# A minibinder for a DUF2147 domain protein

The target was a DUF2147 domain-containing protein from Acuticoccus sediminis.

Target sequence: MFKTLRATLLTAAVVVETGLSLVGPACAQSSGPDAALGIWETANGDIRFEMFADDDRYAGRIIYGALMVEPDGTFKRDVKNPDPALRGRSLEGIVFLTGLTWDPEDQRLEDGSLYLAPRGETASARVTVEGETMELRAYRGTPMLGRTLEFRRVGR

Starting binder, 87 residues: MDFEFEFDFDEDEFSEETFERLLRQLERLLREVKRRSENGEDDEDDEQLIRYLESSLRRVRGGENNEESAKELKSALQGAIFQYLLP

A model of the two together, with the target as the first chain:
Amino acid sequence: MFKTLRATLLTAAVVVETGLSLVGPACAQSSGPDAALGIWETANGDIRFEMFADDDRYAGRIIYGALMVEPDGTFKRDVKNPDPALRGRSLEGIVFLTGLTWDPEDQRLEDGSLYLAPRGETASARVTVEGETMELRAYRGTPMLGRTLEFRRVGR
Amino acid sequence: MDFEFEFDFDEDEFSEETFERLLRQLERLLREVKRRSENGEDDEDDEQLIRYLESSLRRVRGGENNEESAKELKSALQGAIFQYLLP
Repeated sequence: MFKTLRATLLTAAVVVETGLSLVGPACAQSSGPDAALGIWETANGDIRFEMFADDDRYAGRIIYGALMVEPDGTFKRDVKNPDPALRGRSLEGIVFLTGLTWDPEDQRLEDGSLYLAPRGETASARVTVEGETMELRAYRGTPMLGRTLEFRRVGR
Repeated sequence: MDFEFEFDFDEDEFSEETFERLLRQLERLLREVKRRSENGEDDEDDEQLIRYLESSLRRVRGGENNEESAKELKSALQGAIFQYLLP
């Protein structure tokens, strides 16, 4: 019984959140960098974030991270941050991805900066969107030595 | 840690073999994080990662060996490696 409850939970969540897709996604799916705008989530739902326009660039802020919260659901503090003055701040809503710049030749967002709060470290980032899928690639030095994390669009 | 994934996480290529491979990779990652925690600096983030990976294993072992479980397993591996194990 409980091992099949996943479908039931997905149905309830889909009903609430799919109402938003009828209003926003078609407009947000224009070609170019605006395809990255909106809310993105890993397949298991353990990382959710929002991409937004920041002047002539693009940025991302955390909505939820399973490794960013205490067991009671409250967000952890930014205790690994290299700047001691920031170590007391909550991880809730931090802007972890900044400075993404559109490259029309490669059709992706390039030269971003990614802050990885669990380690207190920064990496370079690029973002590629294909339809409803996003690839966020983090790297130091060459992009060929990086890691990629896949997201699905879950909101505008 | 030098944990590497040698396969693309292509959702269109589900098989029982793919699921079992991902499960073994998650179990290997959990063993490595535990070993690092025991041998290295005591780090509260390692303990949370261990709990997260153990919880992910419980969910997958309690479910069916199907495409949805494989996607969840892949997502857990990708997220953990991305957040804690960037080179």

All structures were computed, and each effect described reflects a prediction about the interface rather than a measurement.

The starting binder met the target mainly through its second and third helices and its tail. On helix 2, Y52 hydrogen-bonded to target N44 and D46, while D43 and D45 formed salt bridges with target K80. On helix 3, S75 lay against the target's A43–N44 loop, K74 paired with target E150, and F82 rested among target strand residues including L114, L116, A138 and L149. All mutations below were in the binder.

## 1. Y84->E

In the presence of Y84->E, predicted binding appeared diminished. This helix 3 tyrosine had lain against target L67 and P118. Glutamate gave up those contacts for a salt bridge with target R119, which apparently did not repay the lost nonpolar contact. The starting design remained the running best.

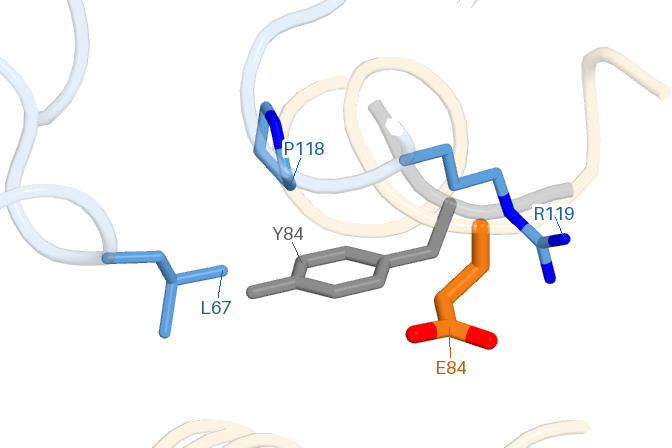
Y84->E beside target L67, P118 and R119, with the old side chain gray, the new one orange and target residues blue. In every panel, a dashed line is a polar contact in that particular model; the description keeps to bonds found in a majority of the models.

## 2. S75->Q

Our model estimated that S75->Q greatly diminished binding. Serine had sat against target A43 and N44, hydrogen-bonding to their backbone and to the N44 side chain. With glutamine, the binder could not be placed reliably, so its new contacts were unknown. The longer side chain probably did not fit where helix met loop, and it was dropped.

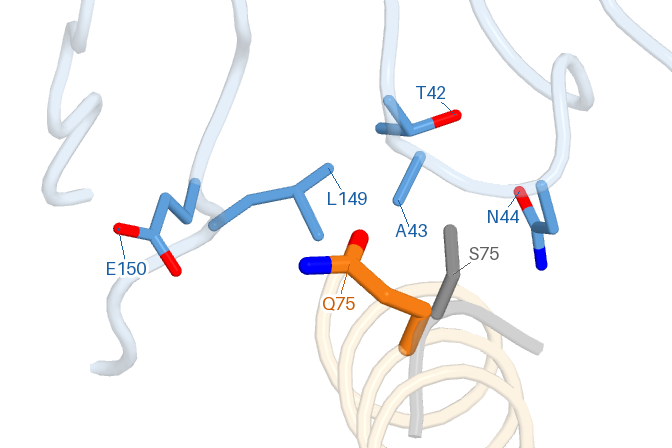
S75->Q with target T42, A43, N44, L149 and E150.

## 3. S75->A

Were S75->A made, recognition of the target would be expected to improve. Alanine kept the close contact with target A43 and N44 without serine's hydrogen bonds. Together with the glutamine result, this suggested that small size mattered more here than polarity. A hydroxyl must shed water to enter an interface, and its new bonds do not always cover that cost. This candidate became the running best.

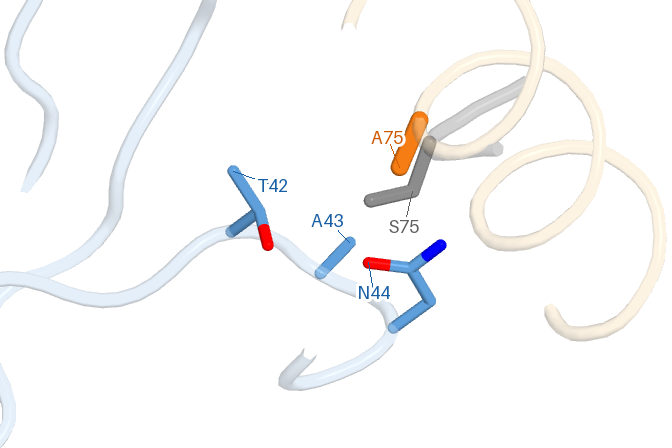
S75->A with target T42, A43 and N44.

## 4. G79->I

In the G79->I variant, predicted recognition of the target was better. One helical turn beyond A75, glycine had only grazed target L149. Isoleucine reached target T42, I47 and L149, probably filling a largely nonpolar space that glycine had left empty. Elsewhere, binder Q78 gained a hydrogen bond to the backbone of target E150, and binder Y84 lost contact with target L67. I79 was carried forward.

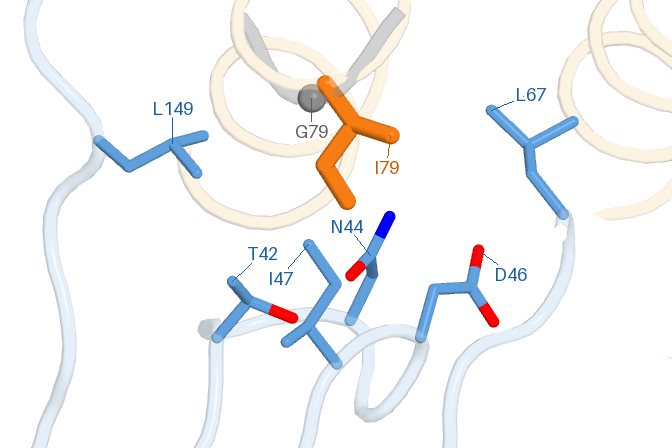
G79->I among target T42, N44, D46, I47, L67 and L149.

## 5. Q83->L and L85->G

Relative to the running best, Q83->L with L85->G made a better predicted binder. By this stage Q83, on helix 3, lay against target L67 and P118, with its backbone hydrogen-bonded to target R119. Leucine kept these contacts and plausibly suited the nonpolar patch better.

In the tail, L85 had only brushed target R147, whereas glycine made a backbone hydrogen bond to it, perhaps helped by its flexibility. Binder P87 also gained contact with target L145. Neither mutation was tested alone, so the credit could not be divided. Both joined the running best.

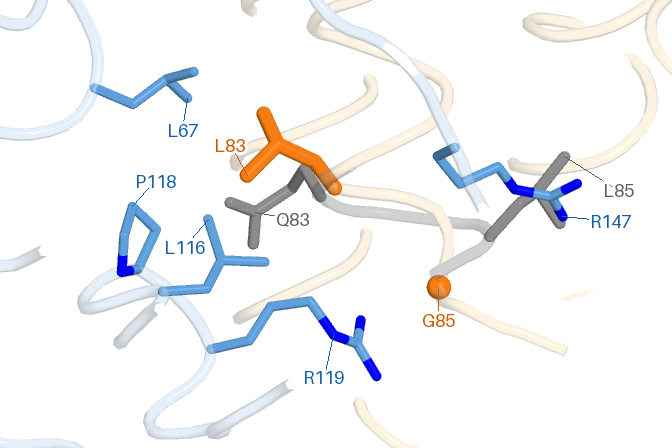
Q83->L and L85->G with target L67, L116, P118, R119 and R147.

## 6. E6->R

With E6->R present, predicted binding appeared unaffected. Neither side chain at this loop position made a lasting target contact, which probably explained why reversing the charge mattered so little. The mutation was not kept.

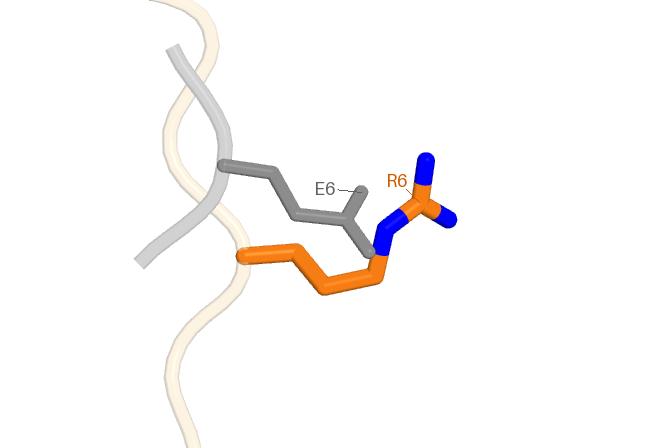
E6->R, with no target residue near enough to draw.

## 7. E6->R and S37->L

Our model estimated that E6->R with S37->L left binding about the same. Position 37, on helix 1, stayed clear of the target before and after, as did position 6. Contacts shifted elsewhere without net benefit, and the running best stood.

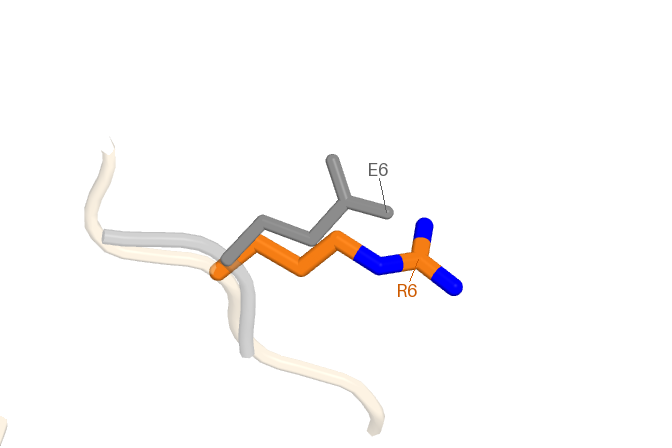
E6->R, with no target residue in drawing range.

## 8. E41->G

Should E41->G be made, recognition was forecast to continue essentially unaltered. This loop glutamate had no stable partner on the target, and glycine found none either. The candidate was set aside.

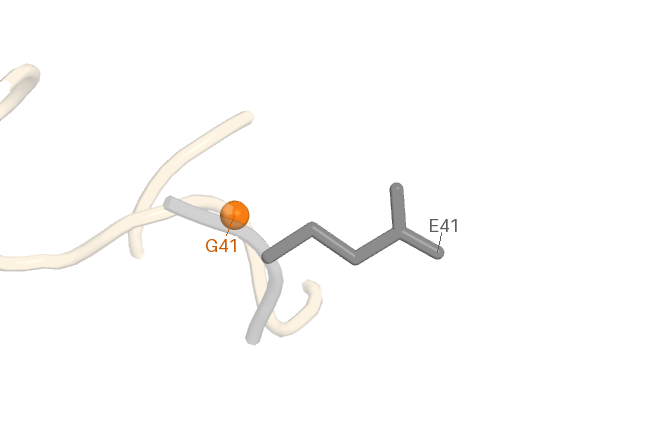
E41->G, with no target residue close enough to show.

## 9. A76->S

In the A76->S variant, modelled recognition was intact. Alanine on helix 3 had only skimmed target N44, and serine added a hydrogen bond to it. As at position 75, a hydroxyl bonded to this loop brought no predicted advantage over alanine, so A76 stayed.

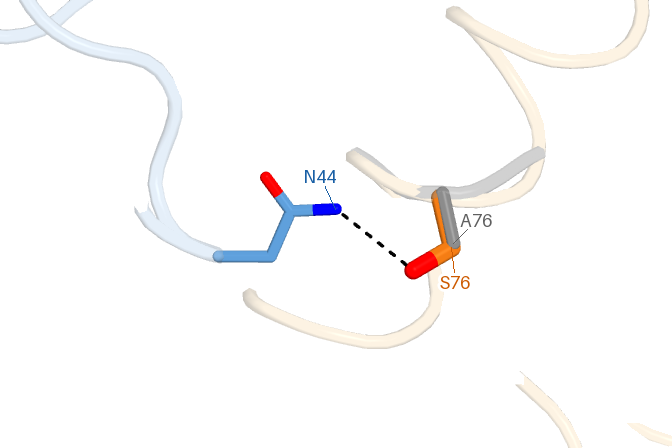
A76->S beside target N44.

## 10. S56->A

Compared with the running best, S56->A gave an equivalent predicted binder. Alanine generally favors helices, but neither residue at this helix 2 position engaged the target. Binder F82 gained contact with target L114, L116 and L136 without changing the outcome, and S56 was retained.

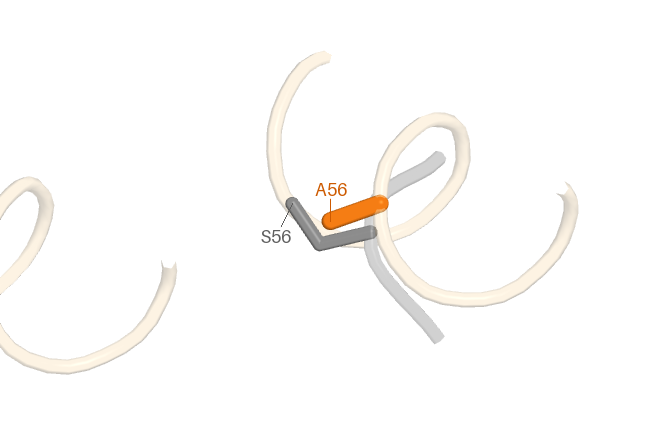
S56->A, with no target residue near enough to draw.

## 11. Q48->Y

In the presence of Q48->Y, computed binding appeared little changed. Glutamine on helix 2 had touched target L67 and hydrogen-bonded to its backbone. Tyrosine instead leaned against target K76, while binder E44 gained a salt bridge with target K80. The exchange seemed roughly even, and Q48 stayed.

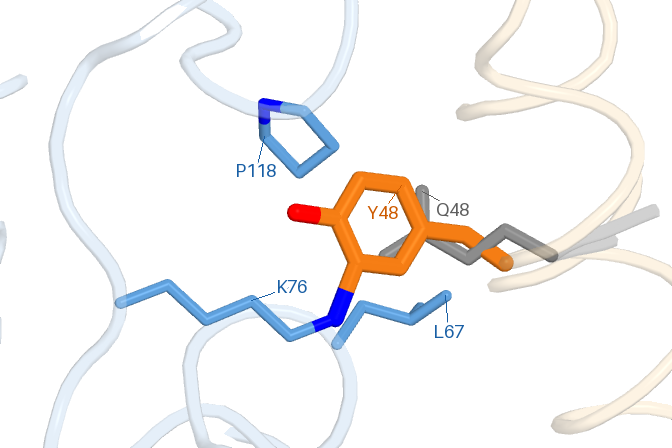
Q48->Y with target L67, K76 and P118.

## 12. Y52->A

Our model estimated that Y52->A sharply diminished binding. This helix 2 tyrosine had hydrogen-bonded to target N44 and D46 while resting against D46 and L67. Alanine kept only a glancing contact with L67. The losses also spread: binder R59 lost its salt bridge with target D46, and binder L83 lost its contacts with target L67 and R119.

Tyrosine thus seemed to anchor the surrounding interface, although this candidate could not separate the value of its ring from that of its hydroxyl. Y52 was retained.

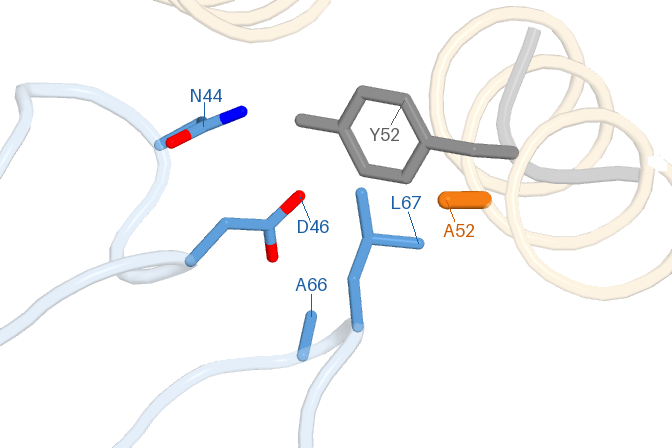
Y52->A with target N44, D46, A66 and L67.

## 13. D2->K and I81->V

Were D2->K and I81->V made together, recognition would be expected to hold steady. Position 2 had no lasting target contact with either charge. On helix 3, valine lay against target R147 as isoleucine had, suggesting that the shorter side chain sufficed. Neither mutation was adopted.

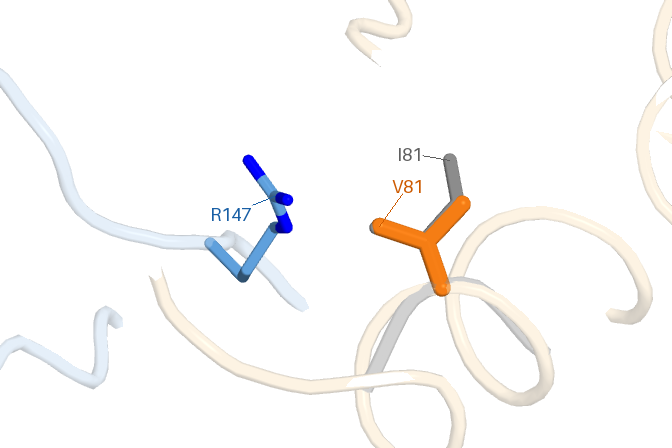
I81->V beside target R147.

## 14. F14->Y and L23->I

In the variant with F14->Y and L23->I, predicted recognition was preserved. Both substitutions were conservative, one in a loop and one in helix 1, and neither position engaged the target before or after. The running best was unchanged.

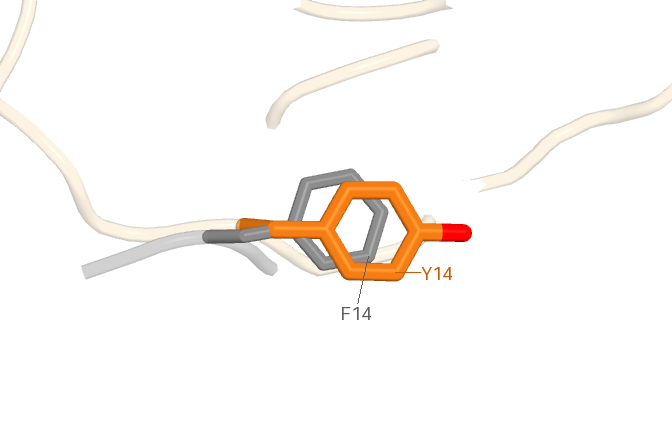
F14->Y, with no target residue in drawing range.

## 15. D45->E

Relative to the running best, D45->E made a comparable predicted binder. The longer acid on helix 2 kept the salt bridge with target K80 and also reached target R119. Either length apparently served for the charge pair, and D45 stayed.

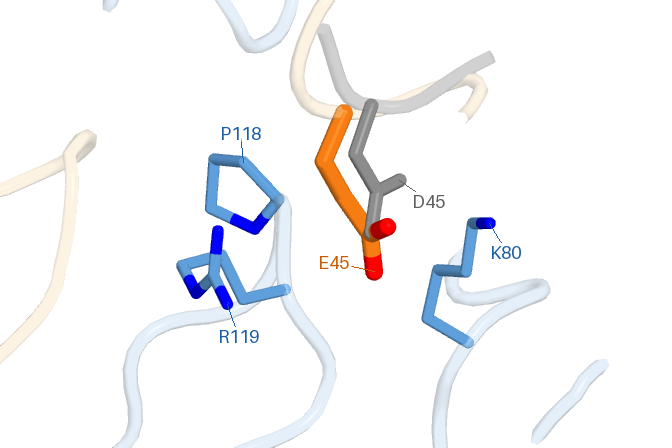
D45->E with target K80, P118 and R119.

## 16. Y84->F

With Y84->F present, predicted binding appeared unaffected. Unlike in the starting design, Y84 now only grazed target R119, and phenylalanine did the same. The hydroxyl seemed dispensable in this setting, but removing it gained nothing, so tyrosine remained.

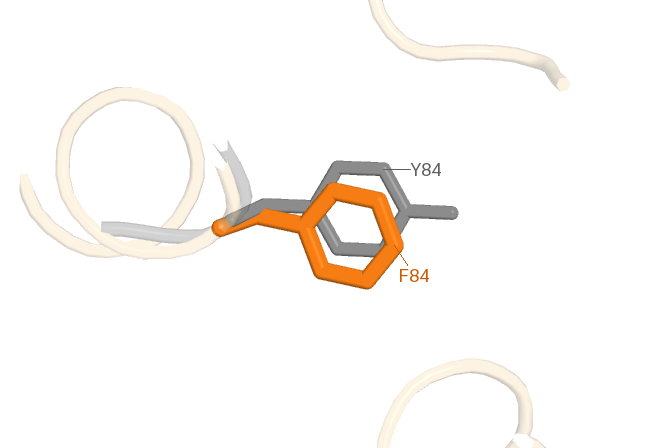
Y84->F, with no target residue close enough to show.

## The final design

The best design overall was candidate 5, carrying S75->A, G79->I, Q83->L and L85->G. Its predicted binding was far better than that of the start, and its interface was modelled with confidence.

Final sequence: MDFEFEFDFDEDEFSEETFERLLRQLERLLREVKRRSENGEDDEDDEQLIRYLESSLRRVRGGENNEESAKELKAALQIAIFLYGLP

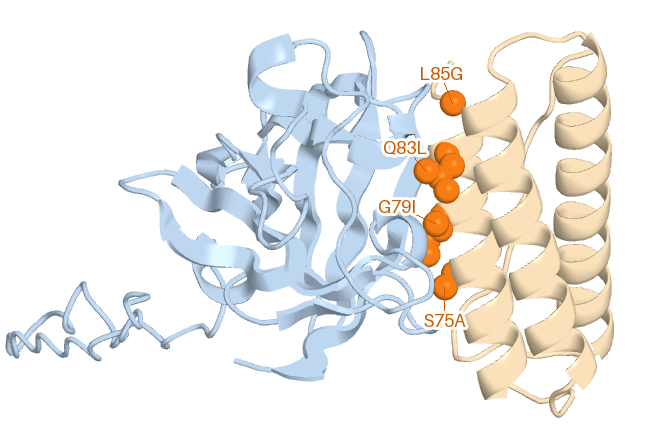
The final complex, with the target pale blue, the binder pale orange and side chains that differ from the start as orange spheres.

## What the target wanted

The predictions favored a close-fitting, largely nonpolar face on binder helix 3: a small alanine at 75 against target A43 and N44, and a larger isoleucine at 79 against target T42, I47 and L149. Leucine at 83, against target L67 and P118, and glycine at 85, beside target R147, were favored as a pair. On helix 2, the predictions strongly favored keeping tyrosine at 52, which linked target N44, D46 and L67.

Binder F82 and L86 covered target A138 and R147, and binder R59, E68 and K74 paired with target D46, R152 and E150, respectively, though none of these was tested by mutation. Either acid at binder position 45 suited target K80.

The predictions argued against a long side chain like glutamine at 75, trimming Y52 to alanine and, at least in the starting design, replacing the ring at 84 with an acid. Mutations away from the interface brought no predicted gain, and an extra hydrogen bond or salt bridge was no guarantee of one.